# Designing an antibody Fv against a Sphingobacteriaceae barrel protein

The target is a stress responsive alpha/beta barrel protein from Sphingobacteriaceae.

Target sequence: MNKELLHSVLFWLDPALPAEEVENFKGFFEELEKIPTVKKLQFGRAASTGERAVVDNSFTYSMVATFASLEDHDSYQEDDLHHRAIEKYSKYWTKVVVHDMLVI

Starting Fv, with VH and VL each numbered sequentially: VH: QVQLQQSGPGLVKPSQTLSLTCGISGDSVSTRGRRWNWLRQSPSRGLEWLGRTFYSSSWKNDYAVSMKSRITINPDTSRNQFSLQLNSVTPEDTAVYYCARGHPGGPFEFLAPIDVWGRGTLVTVSS VL: QSVLTQPPSASGTPGQRVTISCSGSSSSVNLKFVNWYQQVPGKPPKLLIYYKNERASGVSDRFSGSKSGTSASLAISGLQSEDEADYYCEAWHFSRKQFVFGGGTKLTVL

Here is the predicted structure of the unmutated complex.
């Protein structure tokens, strides 16, 4: 009945961050995946798939979270863990791009 | 265009309840992503955010810590309005009160900047 | 003490560039998310800048925002007499789950 929602996010971190701080940013995704309505969460670095006009590999991290419904996505956005994770980790990034997809 | 129309009494006696209503045209109080705020402004305290109501799978509120014990903000979906009730007022609550819309501009809905403001209503608390 | 601190006044002459600062005193405030409002006397505030450096719809590109450390700045280039107003910064206080405002800066155009 409800269509799944994929919440796709690209993060650009502050280029002045030391490498260990860039690695520490993984903690953000580790906190987010604890949120009860997150069905699945995957994250990683930009892949070396080559430079083409349609490829944007300039991001530092990408995340995809799967929700069983729009309501589960809303619950995730309002969860106290989400709010605390943003408080702790939002200092790391300079840019974020979000694409939300209803799976057909 | 989105417009906010405030109504309510401009004079309230100490210890009574301050009650204001904000009508919305050009938008819906129940629209996802919107935040419906009340603020006030006085010469002594400047601009103060009081709280908000919003719909995200259910109706929710955020209230300023200093106001939590006295404030209620409620939507009225049938009239496309939202209200402010502030209990046990004192002369320190004298201010211009604003209702205002927050609309997401950045990556997080809770950070929605306040993009549409009502005209303001002066409420005087006096005997 | 105030969570967000602004100078109480600023001034400039037409055509100049003016900068208004906003300093955060709490670790629960991240000025990456600062909003800026203009208030002309007798009118409600008007959103100028949100999320540090994004201009609201219809706002002149003479207005710009930036952040350095625990301080945010609103810059007004090509100053005009119409820019004479009060300017407020605002940020989300994470631990209190509320917006907080600076005390405002009265800009005079000389």

All structures and binding outcomes here are computational predictions, and none comes from an assay.

## 1. VH R32K

Q: How does VH R32K rate for predicted binding?

A: Harmful, most likely. In CDR-H1, VH Arg32 forms a salt bridge with the target's Asp74 and rests against its Leu70. Lysine keeps the bridge but loses Leu70, and three VL contacts with target His83 also disappear. Positive charge alone seems insufficient, so arginine's reach may matter. The starting design remains the parent.

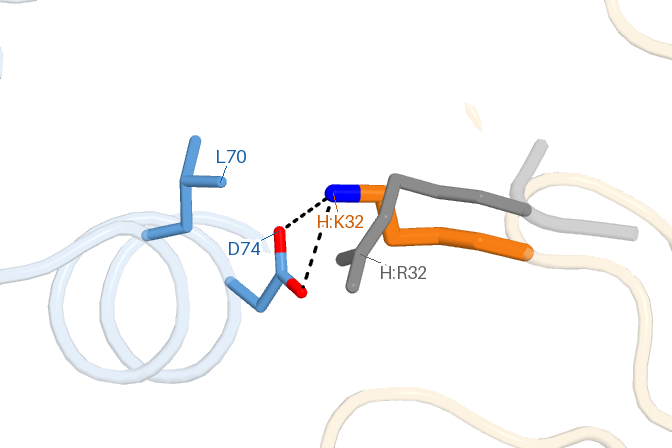
VH R32K near Leu70 and Asp74, with the old side chain gray, the new one orange and target residues blue. Dashes in these pictures mark polar contacts in a single prediction; the text goes by what most predictions agree on, which may be fewer bonds.

## 2. VH F108K

Q: Going by predicted binding, is VH F108K worth synthesizing?

A: No, it is predicted to bind far worse. VH Phe108, in CDR-H3, nestles against the target's His82, Ile86 and Trp93. The mutant cannot be placed reliably on the target, plausibly because a charged, flexible side chain suits this largely nonpolar patch poorly.

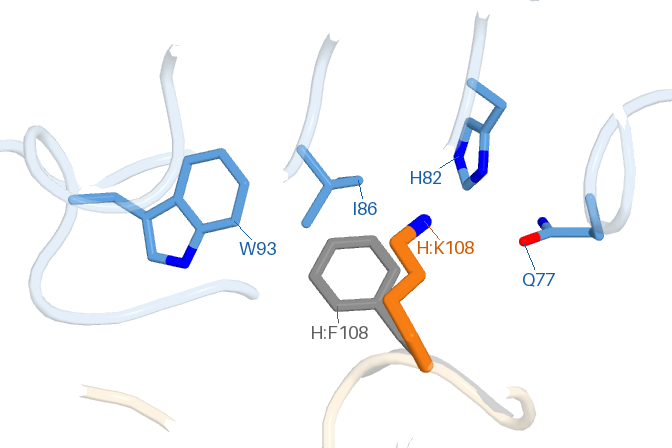
VH F108K with target Gln77, His82, Ile86 and Trp93.

## 3. VH S56I

Q: True or false: VH S56I is predicted to cost some binding.

A: True, modelled binding falls. VH Ser56, in CDR-H2, lies against target Glu78. Isoleucine touches Asp74 as well, while VL Lys97 slips off target His83. A branched hydrocarbon is probably a poor neighbor for two carboxylates, despite the extra contact.

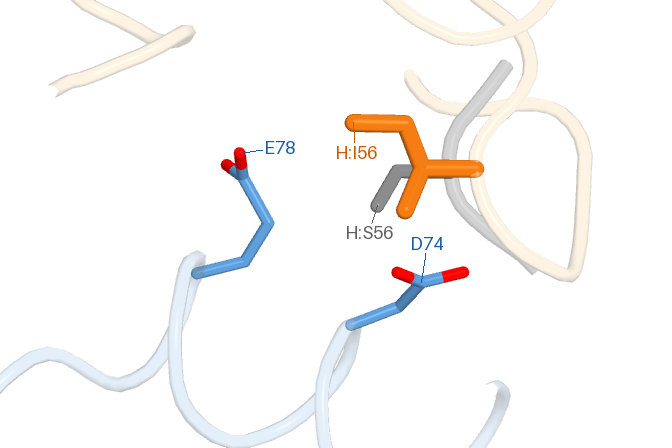
VH S56I beside target Asp74 and Glu78.

## 4. VL Y51W, W92S and F94Y

Q: How do VL Y51W, W92S and F94Y rate together?

A: Very harmful to predicted binding. In the parent's CDR-L3, VL Trp92 hydrogen-bonds to target His83, and VL Phe94 leans on His83, Ile86 and Glu87. VL Tyr51, in CDR-L2, has no lasting contact. The mutant yields no trustworthy complex. Altering two rings around His83 may be responsible, but no single mutation can be blamed.

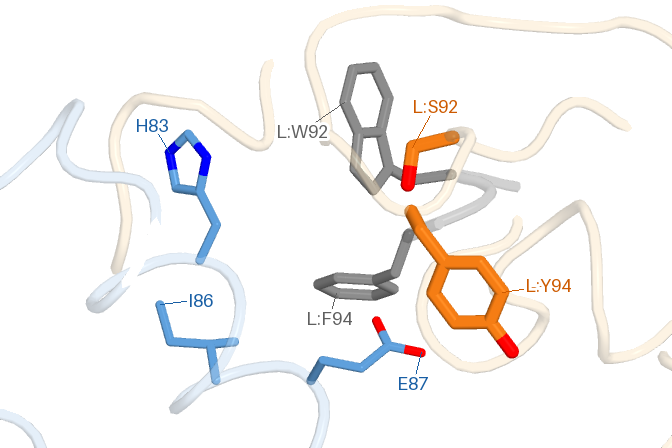
VL F94Y and W92S near target His83, Ile86 and Glu87.

## 5. VH G106S, VH I114M and VL W92Y

Q: Is a mutant with VH G106S, VH I114M and VL W92Y worth making?

A: Yes, it is predicted to bind far better, and it becomes the parent. Neither CDR-H3 position holds a steady target contact before or after, and VL Tyr92 gives up the tryptophan's hydrogen bond to target His83.

The gains lie elsewhere: the VH Ser57 backbone bonds to target Asp74, VL Phe33 reaches Ile86, and VL Tyr51 bonds to Trp93. Meanwhile VH Phe108 leaves target His82, and VL Lys32 releases the backbone of Ser90 and Trp93. The loops may settle into a better fit, though the credit belongs to the three mutations as a set.

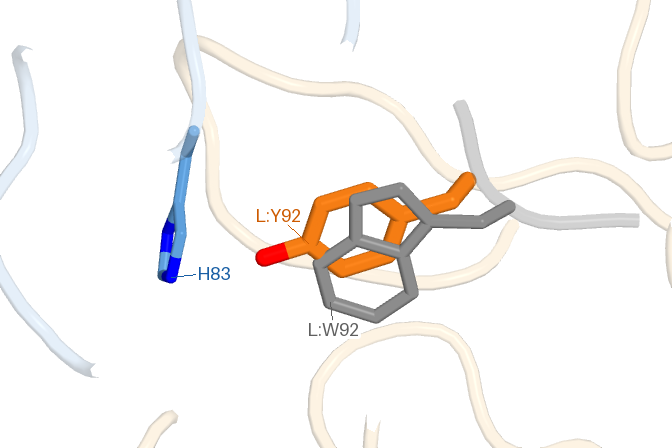
VL W92Y beside target His83.

## 6. VH F110T

Q: True or false: VH F110T is expected to weaken binding.

A: True, and the predicted loss is large. VH Phe110, in CDR-H3, covers His83 and Ile86 on a target helix. With threonine, no dependable binding geometry emerges. A small polar side chain probably cannot replace the ring's broad surface.

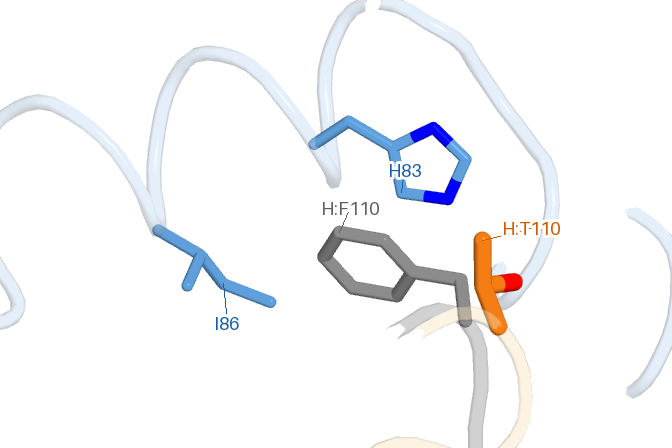
VH F110T with target His83 and Ile86.

## 7. VH R32Y

Q: How does VH R32Y rate for predicted binding?

A: Likely harmful. Tyrosine touches target Asp74 but gives up the salt bridge and the Leu70 contact. VH Ser57 also loses its packing against target Glu71 and Asp74, along with its backbone bond to Asp74. Taken with the lysine mutant, this suggests the site prefers both arginine's charge and its shape.

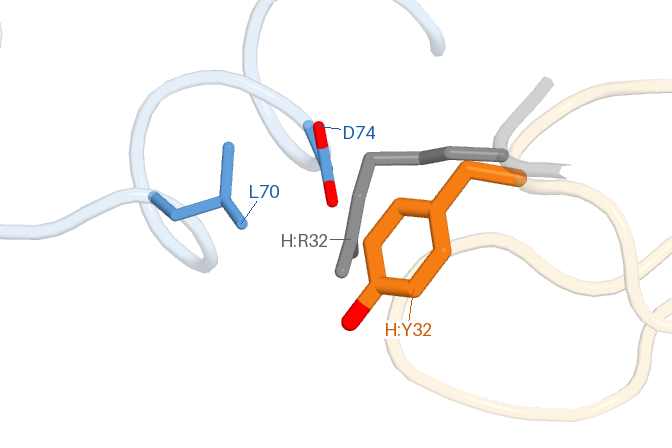
VH R32Y near target Leu70 and Asp74.

## 8. VH S106G, VL Y92W and VL Q98E

Q: Going by predicted binding, are VH S106G, VL Y92W and VL Q98E worth combining?

A: No, the mutant is predicted to bind worse. VH 106 and VL 98 stay clear of the target, while VL Trp92 regains its bond to His83. Several starting contacts return, but VL Phe33 leaves target Ile86, VL Tyr51 loses Trp93, and VL Lys52 loses the Ser90 backbone. The two reversions may restore a less favorable arrangement, although the added glutamate could also contribute.

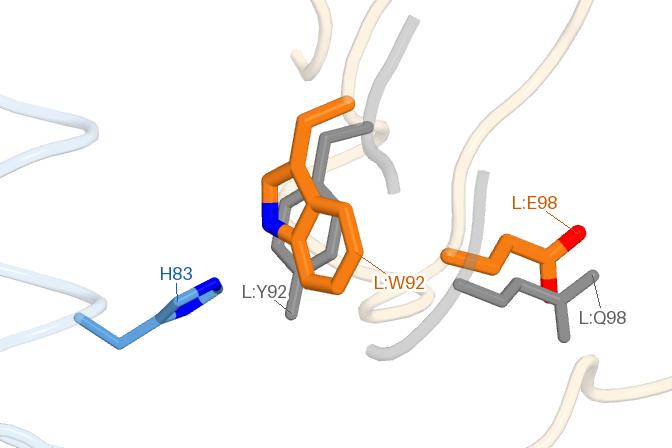
VL Y92W and Q98E, shown with target His83.

## 9. VL K32Y

Q: True or false: VL K32Y is predicted to cost some binding.

A: False; modelled binding improves, and this mutant becomes the parent. Both residues at this CDR-L1 position lie against target Lys91. Tyrosine plausibly helps by removing a positive charge next to another and offering a flat ring to the target lysine's hydrocarbon stem.

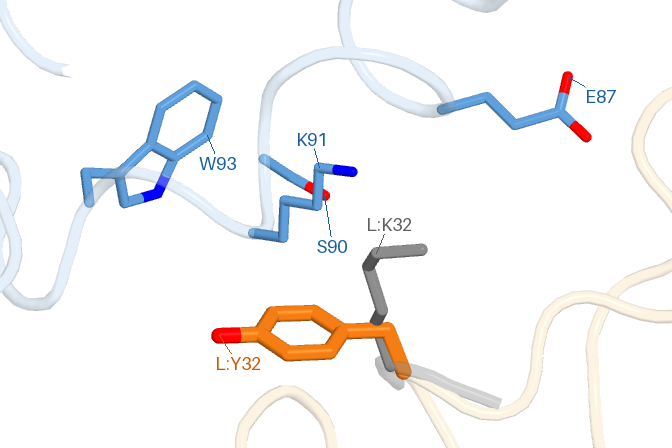
VL K32Y among target Glu87, Ser90, Lys91 and Trp93.

## 10. VH S56Y, VH F110E and VL Y32W

Q: How do VH S56Y, VH F110E and VL Y32W rate together?

A: Very harmful, by prediction. VH Ser56 only grazes target Asp74 and Glu78, whereas tyrosine presses on Asp74 and Gln77. VL Trp32 keeps the contact with target Lys91. VH Glu110 touches and hydrogen-bonds to target His83 but abandons Ile86, which VL Phe33 also leaves as VL Phe94 reaches it. Given the threonine result, losing VH Phe110 is the leading suspect, though this mutant does not isolate it.

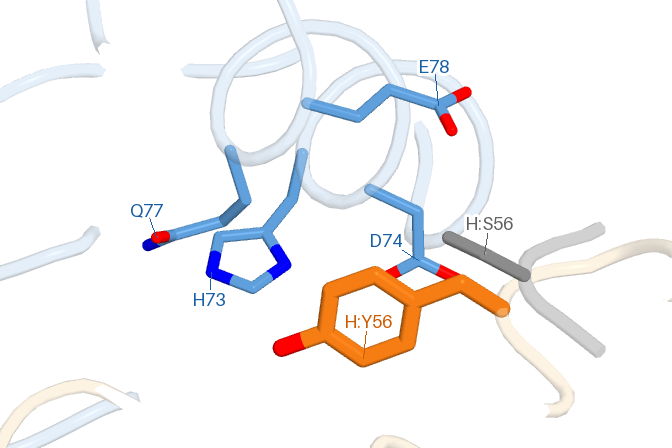
VH S56Y near target His73, Asp74, Gln77 and Glu78.

## 11. VH S56L, VL F33N and VL K52T

Q: Is a mutant with VH S56L, VL F33N and VL K52T worth synthesizing?

A: No, weaker binding is expected. VH Leu56 brings hydrocarbon against target Asp74 and Glu78, as isoleucine did. VL Phe33 lies across target Ile86 and Ser90, but asparagine merely brushes Ser90. VL Thr52 lacks the lysine's bonds to the target backbone at Ser90 and Trp93. Any of these could hurt, and VL Phe94 reaching Ile86 does not make up the difference.

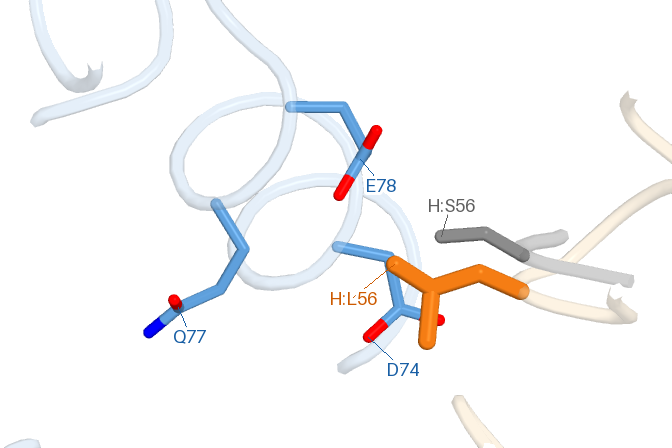
VH S56L with target Asp74, Gln77 and Glu78.

## 12. VH R35K, VH F108Y and VL S95P

Q: True or false: VH R35K, VH F108Y and VL S95P together lower predicted binding.

A: True, modelled binding drops. VH Lys35, in CDR-H1, keeps the salt bridge to target Glu78, and VH Tyr108 still meets Ile86 and Trp93. VL Pro95 loses only a faint touch on target Arg84. The contacts do not explain this result.

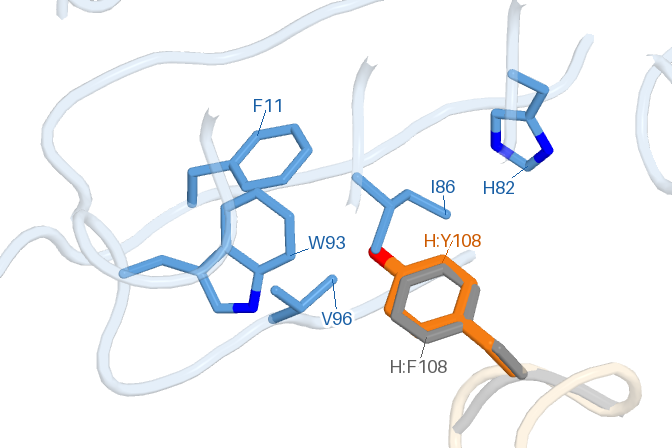
VH F108Y among target Phe11, His82, Ile86, Trp93 and Val96.

## 13. VL K52S

Q: How does VL K52S rate for predicted binding?

A: Harmful, most likely. VL Lys52, in CDR-L2, hydrogen-bonds to the target backbone at helical Ser90 and at Trp93 in the adjoining loop. Serine, like threonine earlier, appears too short to reach. A new bond from VL Asn30 to the backbone of target Glu87 does not compensate.

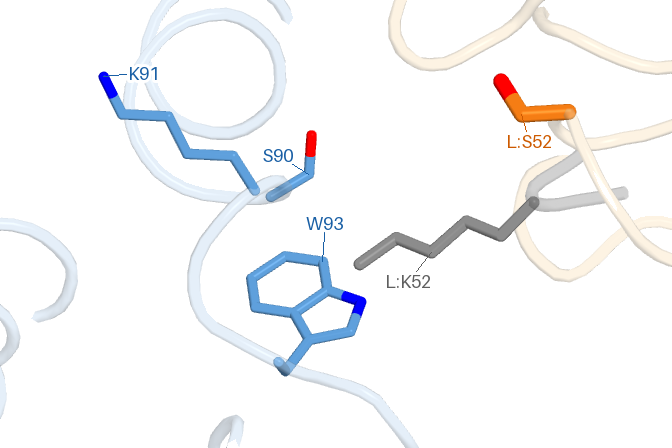
VL K52S near target Ser90, Lys91 and Trp93.

## 14. VH R35S, VL F94N and VL S95E

Q: Are VH R35S, VL F94N and VL S95E worth combining if the goal is higher predicted affinity?

A: No, the mutant is expected to bind worse. VH Ser35 loses the salt bridge to target Glu78, and VH Phe54 leaves that residue too. VL Asn94 touches and bonds to target Glu87 but no longer covers His83, while VL Glu95 makes no steady contact. VH Lys60 now pairs with Glu78, and VH Ser56 bonds to Asp74 and Glu78. These polar gains apparently cannot replace what is lost, though the mutations' separate effects are unknown.

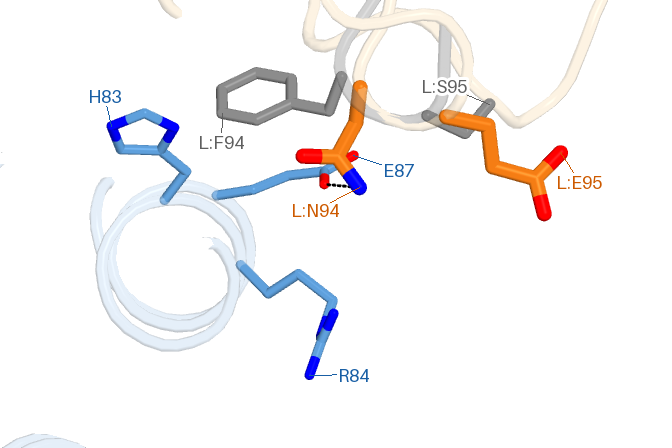
VL F94N and S95E with target His83, Arg84 and Glu87.

## What this target wants

The best design is mutant 9, which carries VH G106S, VH I114M, VL W92Y and VL K32Y. Its complex is modelled with confidence, and it is predicted to bind far better than the starting Fv.

Final sequence: VH: QVQLQQSGPGLVKPSQTLSLTCGISGDSVSTRGRRWNWLRQSPSRGLEWLGRTFYSSSWKNDYAVSMKSRITINPDTSRNQFSLQLNSVTPEDTAVYYCARGHPGSPFEFLAPMDVWGRGTLVTVSS VL: QSVLTQPPSASGTPGQRVTISCSGSSSSVNLYFVNWYQQVPGKPPKLLIYYKNERASGVSDRFSGSKSGTSASLAISGLQSEDEADYYCEAYHFSRKQFVFGGGTKLTVL

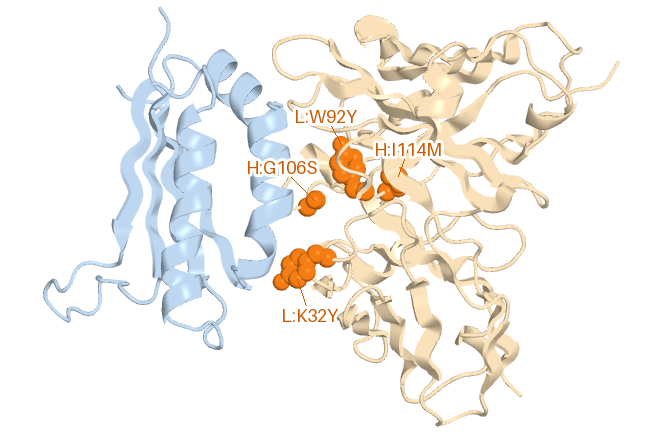
The final complex, with the target pale blue, the binder pale orange and side chains that differ from the start as orange spheres.

The predictions favor positive charges facing the target's acidic residues: VH Arg32 at Asp74, VH Arg35 at Glu78 and VL Lys97 at Asp80. Nearby, VH Phe54 rests on target Glu78 and VH Ser57 bonds to Asp74.

They favor aromatic rings over the target's His83, Ile86 and Trp93, above all VH Phe108 and Phe110, supported by VL Phe33 and Phe94. Farther along, the preference is for VL Tyr32 against target Lys91, VL Tyr51 bonding to Trp93, and a long donor, VL Lys52, reaching the backbone. VH Ser106, VH Met114 and VL Tyr92 are best kept as a set, although none steadily touches the target.

The models argue against lysine at VH 108, small or charged residues at VH 110, replacing VH Arg32, shortening VL Lys52, and adding hydrophobic bulk at VH 56.